Mutating a minibinder against CheY

The target is the chemotaxis protein CheY from Oscillatoriales.

Target sequence: MTNVLVVEDNLLNWKVFEKVLTKLGGFAAQLSEDVETIIEIVKANKADIILMDICLENSYYNGKPINGIEITKLLKANPHTAKVPIMLVTAIGTAKDSEHYMELSGADGFMGKPIVDHQVFISEIKSLIFAKE

Starting binder sequence: MLSRSELRNILAAARFFAGEGEPDEDDYDLFEEIGAAVEDYPEERRRFERLFEEFRRALRRRRRRQ

Predicted structure:
Amino acid sequence: MTNVLVVEDNLLNWKVFEKVLTKLGGFAAQLSEDVETIIEIVKANKADIILMDICLENSYYNGKPINGIEITKLLKANPHTAKVPIMLVTAIGTAKDSEHYMELSGADGFMGKPIVDHQVFISEIKSLIFAKE
Amino acid sequence: MLSRSELRNILAAARFFAGEGEPDEDDYDLFEEIGAAVEDYPEERRRFERLFEEFRRALRRRRRRQ
């Protein structure tokens, strides 16, 4: 069973992602916005990919606010978590912004909100999980 | 309060589950939550109400095939 970790701070968006991922994708899905929990899940090999919302309003690390780009950087800098694929999910920007955010964060992929083609969404997730050599 | 992008994302999901996503009884709870979330947004609420009606019609068609 492929496991998707969703980093999202809006519960209704989470429920939408969960239903699409499970019903259409056949994945298991988990939710977290807590950096220490995210690290623990990834170190335990319990996430095959992370869907990272860039705009997190209430996420903190070491008492300081942290956004999805900063979390991605942190995960990619740690060799115990760096290998997990991360797809950024965001409403902010254009196609050129996607390359900028990926270069800035180290993320492996990008998907813009609103997600209007859910088959494409699932296909992109599978592509990142199963990308080899 | 949901942002505009979140409202659009939620409505895109409602459209998918009402039409191409093969409607399912388990989707009722999601539609009720979306309805609550758009309650204070008149344009989004009207769009949602049409999608929810479409969803209910599609469920009735599925039940008749069983």

All structures and binding changes described here are computed predictions, not experimental observations.

1. Problem: Is E22L, in the loop after the binder's first helix, predicted to make it stickier to the target? Solution: No, about equally sticky. Glu22 only grazes the target's Lys23, and leucine does the same. Elsewhere, the binder's Asn9 loses its hydrogen bond to the target's Asn13 and its Ala12 leaves the target's Val116, with little net effect. The starting design remains the best so far.

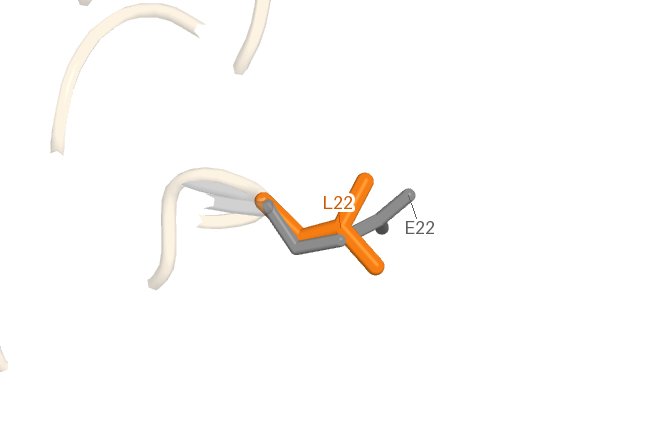
E22L, with no target residue near enough to draw; close-ups show the old side chain in gray, the new one in orange and target residues in blue. In every panel, a dashed line is a polar contact in that particular model; the description keeps to bonds found in a majority of the models.

2. Problem: Is L2I, near the binder's N-terminus, expected to be deleterious to binding? Solution: No, it is predicted to be neutral. Leu2 brushes the target's Asn10 and Leu12, while isoleucine brushes only Asn10. Exchanging similar hydrophobic side chains at so peripheral a position probably puts little at stake. Leu2 stays.

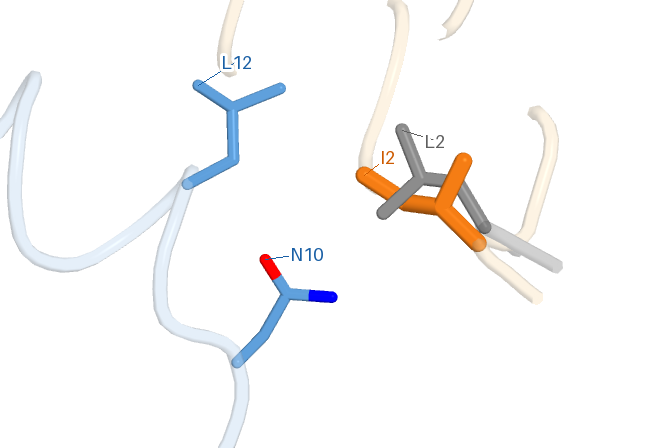
L2I with the target's Asn10 and Leu12.

3. Problem: Is the I34W variant, altered in the binder's second helix, predicted to strengthen or weaken binding? Solution: It is predicted to weaken it. Ile34 rests against the target's Leu12, a pairing of two aliphatic side chains. Tryptophan gives this up and only skims the target's Val16, and the hydrogen bond from the binder's Asn9 to the target's Asn13 disappears. New binder contacts with the target's Lys19 do not compensate. The broad ring seems a poor fit here, and Ile34 is kept.

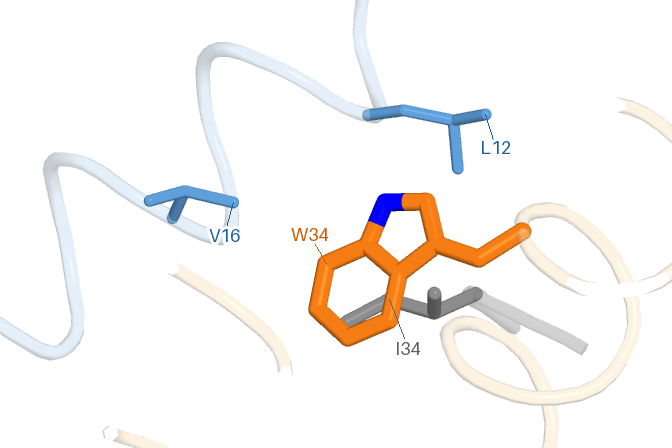
I34W with the target's Leu12 and Val16.

4. Problem: Would E6F, in the first helix, make the binder better? Solution: Probably not; predicted binding looks unchanged. Glu6 hydrogen-bonds to the target's Asn13 but lies near the target's Glu8 and Asp53, which share its negative charge. Phenylalanine removes both the bond and the likely repulsion, and settles against the target's Asn10, Leu12 and Asn13. The gains and losses may cancel. The mutation is not carried forward.

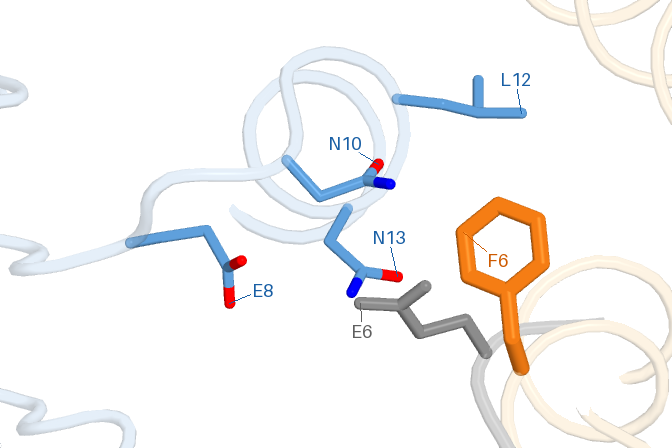
E6F with the target's Glu8, Asn10, Leu12 and Asn13.

5. Problem: Does N9W, also in the first helix, make the modelled binder stickier? Solution: No, it is predicted to be about as sticky as before. Asn9 hydrogen-bonds to the target's Asn13 and to the backbone of its Ile115, and lies against its Lys113 and Pro114. Tryptophan keeps all but the backbone bond and adds packing with the target's Val16, Phe17, Val20, Ile115 and His118. The extra hydrophobic contact may only repay the lost bond, so touching more of the target need not help. Asn9 stays.

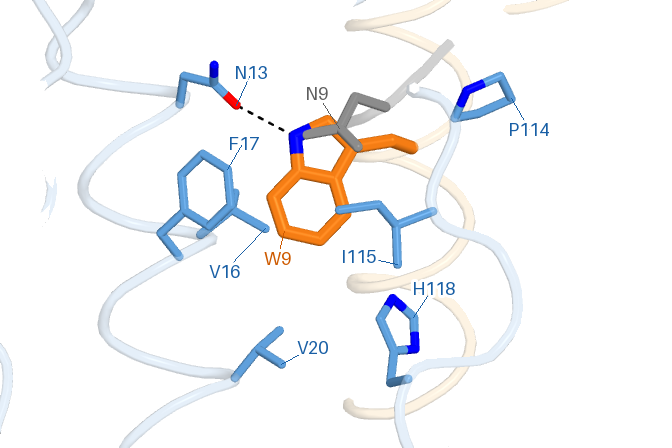
N9W with the target's Asn13, Val16, Phe17, Val20, Pro114, Ile115 and His118.

6. Problem: Is E6A predicted to be deleterious to binding? Solution: No, it comes out neutral. Alanine drops the binder's charge near the target's Glu8 and Asp53, but it cannot hydrogen-bond through its side chain and hardly reaches the target's Asn13. As with phenylalanine, the result suggests that the benefits and costs of Glu6 roughly balance in this design. The starting sequence is still the best so far.

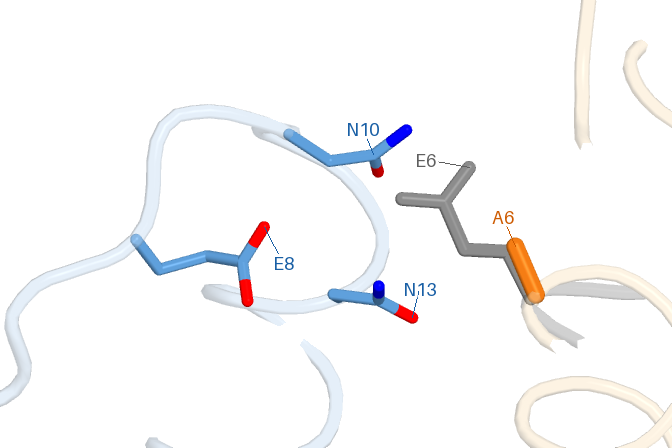
E6A with the target's Glu8, Asn10 and Asn13.

7. Problem: Is the L30F variant, altered in the second helix, predicted to strengthen or weaken binding? Solution: Neither; predicted binding stays about the same. Leu30 leans on the target's Val16 and Lys19, whereas phenylalanine meets Leu12, Lys15 and Val16. The binder shifts its pose, bringing its Phe16 onto the target's Lys19 and taking its Arg8 off the target's Pro114. The ring appears to be accommodated by trading one set of contacts for another. Leu30 is retained.

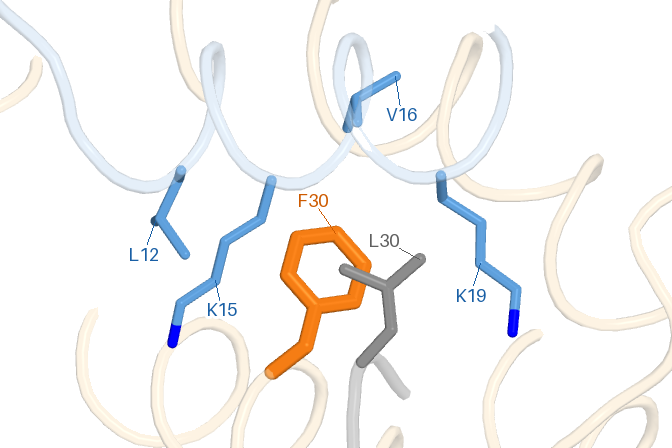
L30F with the target's Leu12, Lys15, Val16 and Lys19.

8. Problem: Would A13G, in the first helix, make the binder better? Solution: Probably, yes; predicted binding improves. The methyl group of Ala13 presses on the target's Val16, while glycine lies lightly beside Val16, Phe17, Val20, Ile115 and His118. The target's His118 also gains hydrogen bonds with the binder's Ala12 backbone and Glu20. Glycine usually destabilizes a helix, but here having no side chain may let the helix sit closer to the target. This variant becomes the best design so far, and later variants carry Gly13.

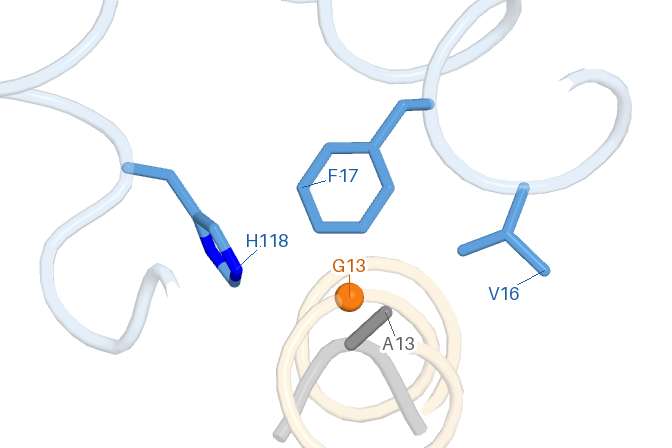
A13G with the target's Val16, Phe17 and His118.

9. Problem: Is E6M expected to make this binder stickier? Solution: No, less sticky than the best design so far. With Gly13 in place, the binder's Glu6 forms a salt bridge with the target's Lys113, although it is still near the target's Glu8 and Asp53. Uncharged methionine loses the bridge and packs only against the target's Asn10. The starting design lacked this bridge, which may be why replacing Glu6 was harmless there and is costly here. Glu6 is kept.

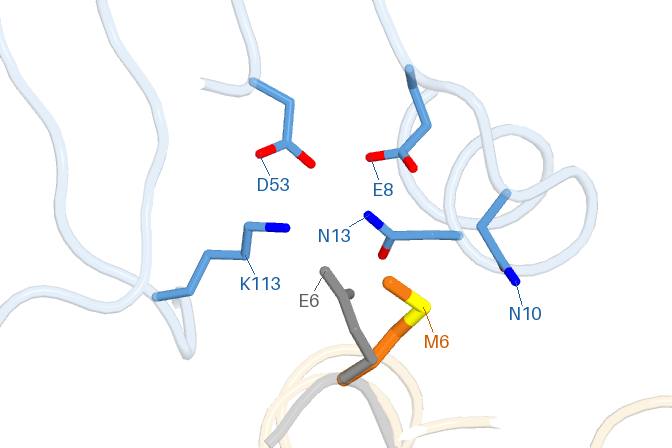
E6M with the target's Glu8, Asn10, Asn13, Asp53 and Lys113.

10. Problem: Is A37I, in the second helix, predicted to be deleterious to binding? Solution: Yes, severely so. Ala37 just reaches the target's Leu12, and isoleucine packs against it more fully. Yet the binder's Ala12 and Glu20 both lose their hydrogen bonds to the target's His118, and its Asn9 leaves the target's Phe17. The branched side chain may act as a wedge, making a local contact while unseating the first helix. Ala37 stays.

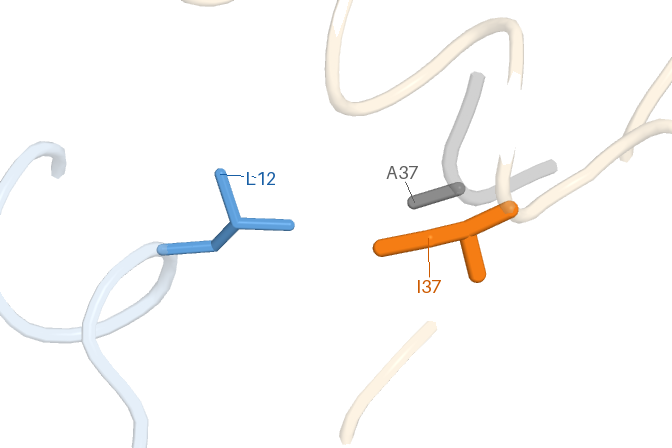
A37I with the target's Leu12.

11. Problem: Is the I10K variant, altered in the first helix, predicted to strengthen or weaken binding? Solution: It is predicted to weaken it greatly. Ile10 sits against the target's Leu12 and Asn13. With lysine, no reliable bound arrangement emerges, so its contacts cannot be described. A plausible cause is that a charged side chain would have to shed water to occupy a spot suited to a hydrophobic one. Ile10 is retained.

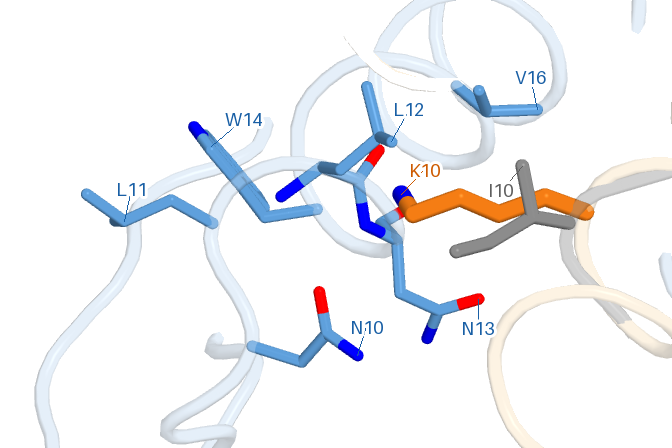
I10K laid onto the earlier design's pose, with the target's Asn10, Leu11, Leu12, Asn13, Trp14 and Val16.

12. Problem: Would I34L make the binder better? Solution: Probably not; predicted binding looks far worse. Leucine has the same atoms as isoleucine but branches farther from the backbone, and it fails to hold the contact with the target's Leu12 or any other. The binder's Asn9 also loses its hydrogen bonds to the target's Asn13 and Ile115 backbone. Together with the tryptophan variant, this suggests that position 34 depends on shape as well as hydrophobicity. Ile34 stays.

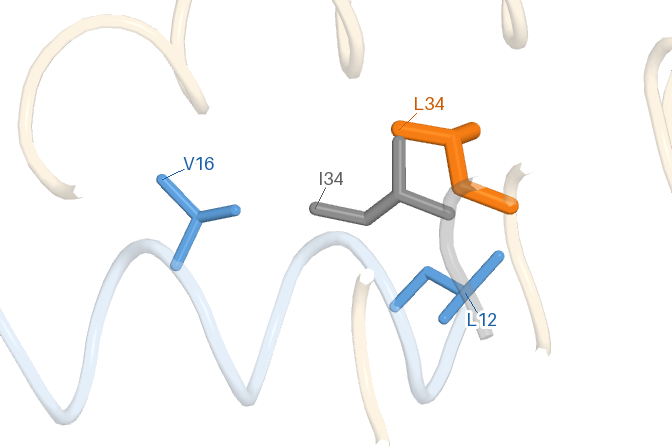
I34L with the target's Leu12 and Val16.

13. Problem: Does A12M, in the first helix, make the binder stickier in the prediction? Solution: No, much less sticky. Ala12 touches the target's Val116, and its backbone hydrogen-bonds to the target's His118. Methionine keeps the Val116 contact but loses the bond, and the binder's Glu20 parts from His118 too. The longer side chain probably holds the helix away from this part of the target. The mutation is discarded.

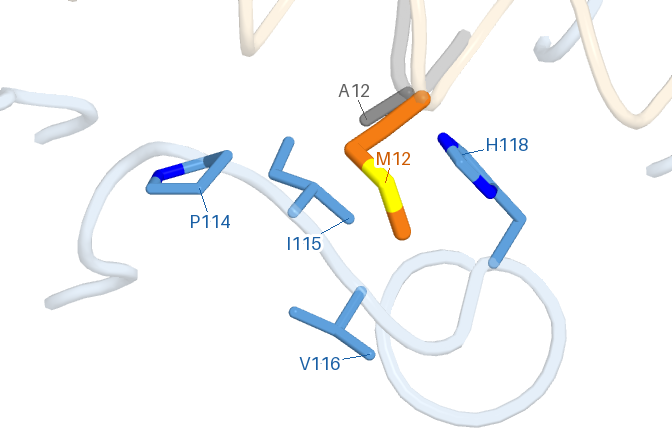
A12M with the target's Pro114, Ile115, Val116 and His118.

14. Problem: Is F16A, late in the first helix, expected to be deleterious to binding? Solution: No; it is predicted to be advantageous. Phe16 spreads over the target's Val20, Lys23, Leu24 and His118, and alanine keeps only His118. However, the binder's neighbouring Phe17 now packs against Val20 and Lys23, and the target's Asn13 hydrogen-bonds to the binder's Glu6 instead of its Asn9. Removing one ring may give the other room to settle. This variant, with Gly13 and Ala16, becomes the best design so far.

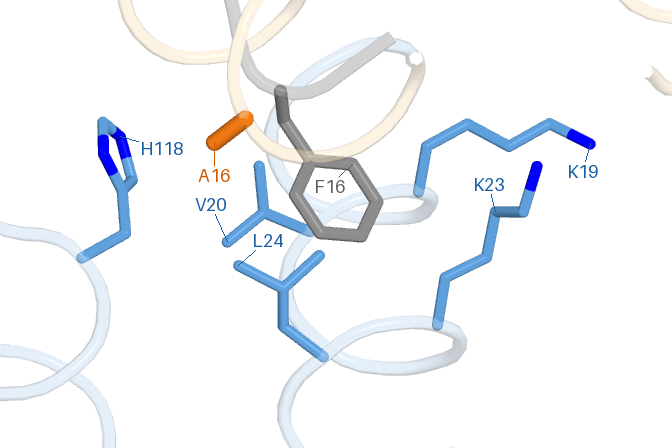
F16A with the target's Lys19, Val20, Lys23, Leu24 and His118.

15. Problem: On this new background, is the E22L variant predicted to strengthen or weaken binding? Solution: It is predicted to weaken it. Glu22 again only grazes the target's Lys23, while Leu22 hydrogen-bonds to it through the backbone. Nearby, though, the binder's Asp24 loses a salt bridge with the target's Lys19, and its Glu20 leaves the target's Leu24. The starting design had neither contact to lose, which may explain why the same mutation was neutral there. Glu22 is kept.

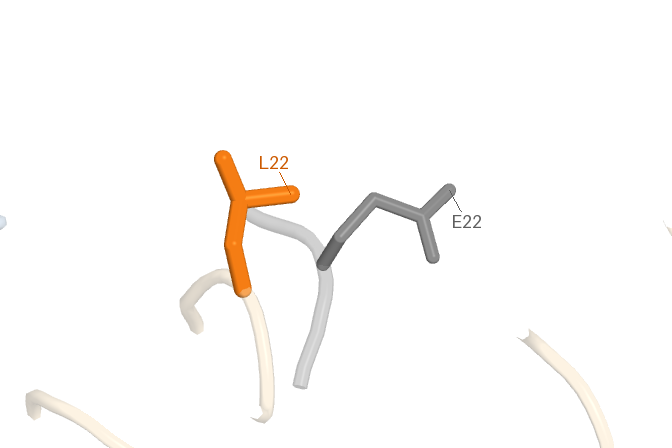
E22L with the old binder laid onto the new pose; no target residue is near enough to draw.

16. Problem: Would E44L, in the third helix, make the binder better? Solution: Probably not; predicted binding looks unchanged. Neither glutamate nor leucine makes a lasting contact with the target from here, so the added hydrophobic surface seems to have nothing on the target to pair with. Glu44 stays.

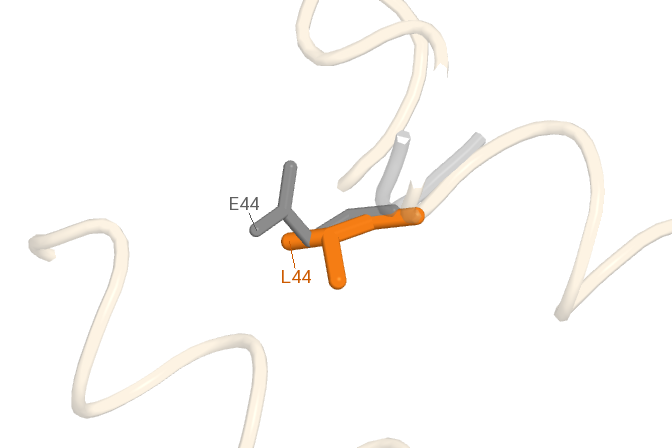
E44L, with no target residue near enough to draw.

17. Problem: Is F17I, at the end of the first helix, predicted to make the binder stickier? Solution: No, about equally sticky. Phe17 covers the target's Val16, Lys19, Val20 and Lys23, and isoleucine keeps Lys19 and Val20. The binder's Glu20 gains a hydrogen bond to the target's Gln119, and its Asp24 switches its salt bridge from Lys19 to Lys23. These adjustments may offset the smaller footprint. The mutation is not carried forward.

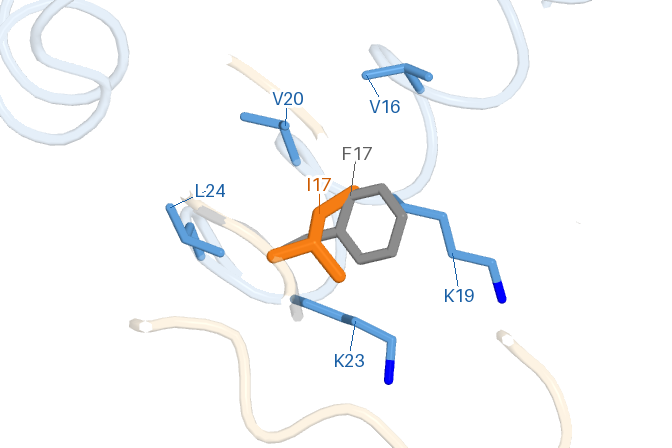
F17I with the target's Val16, Lys19, Val20, Lys23 and Leu24.

The best design overall is A13G/F16A. It is predicted to bind far better than the starting design, and its interface is modelled with confidence.

Final binder sequence: MLSRSELRNILAGARAFAGEGEPDEDDYDLFEEIGAAVEDYPEERRRFERLFEEFRRALRRRRRRQ

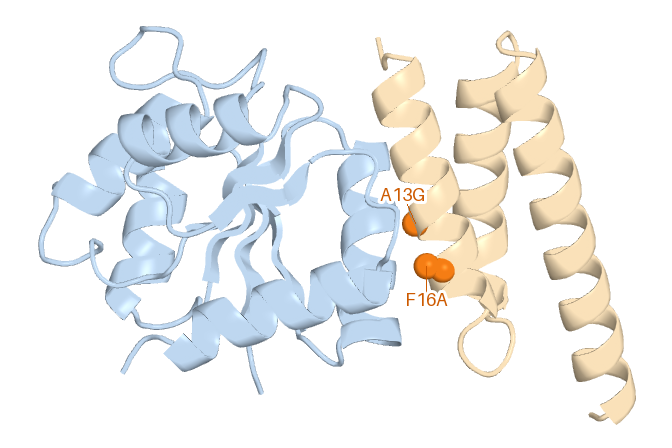
The whole final complex, with the target in pale blue, the binder in pale orange and the positions changed by A13G/F16A as orange spheres.

Against this target, the predictions favor a close fit over added bulk. In the binder's first helix they favor small residues facing the target's Val16, Val20, Val116 and His118: alanine at 12, glycine at 13 and alanine at 16. Around the target's Leu12 they favor isoleucine at binder positions 10 and 34, with alanine at 37. Hydrophobic positions 17 and 30 are more forgiving, accepting isoleucine and phenylalanine respectively.

Polar contacts complete the modelled interface. The binder's Asn9 bonds to the target's Ile115 backbone, although tryptophan did about as well there in the starting design. Glu6 is favored once it pairs with the target's Lys113. The binder's Asp24, Asp27 and Glu33 form salt bridges along the target's Lys15, Lys19 and Lys23, which suggests keeping them acidic, though no variant tests them directly.

The predictions argue against lysine at binder position 10, larger side chains at 12 or 37, leucine or tryptophan at 34, and leucine at 22 once the neighbouring loop residues engage the target. They favor judging each mutation by the whole interface in the current design, since a new local contact can come with greater losses elsewhere.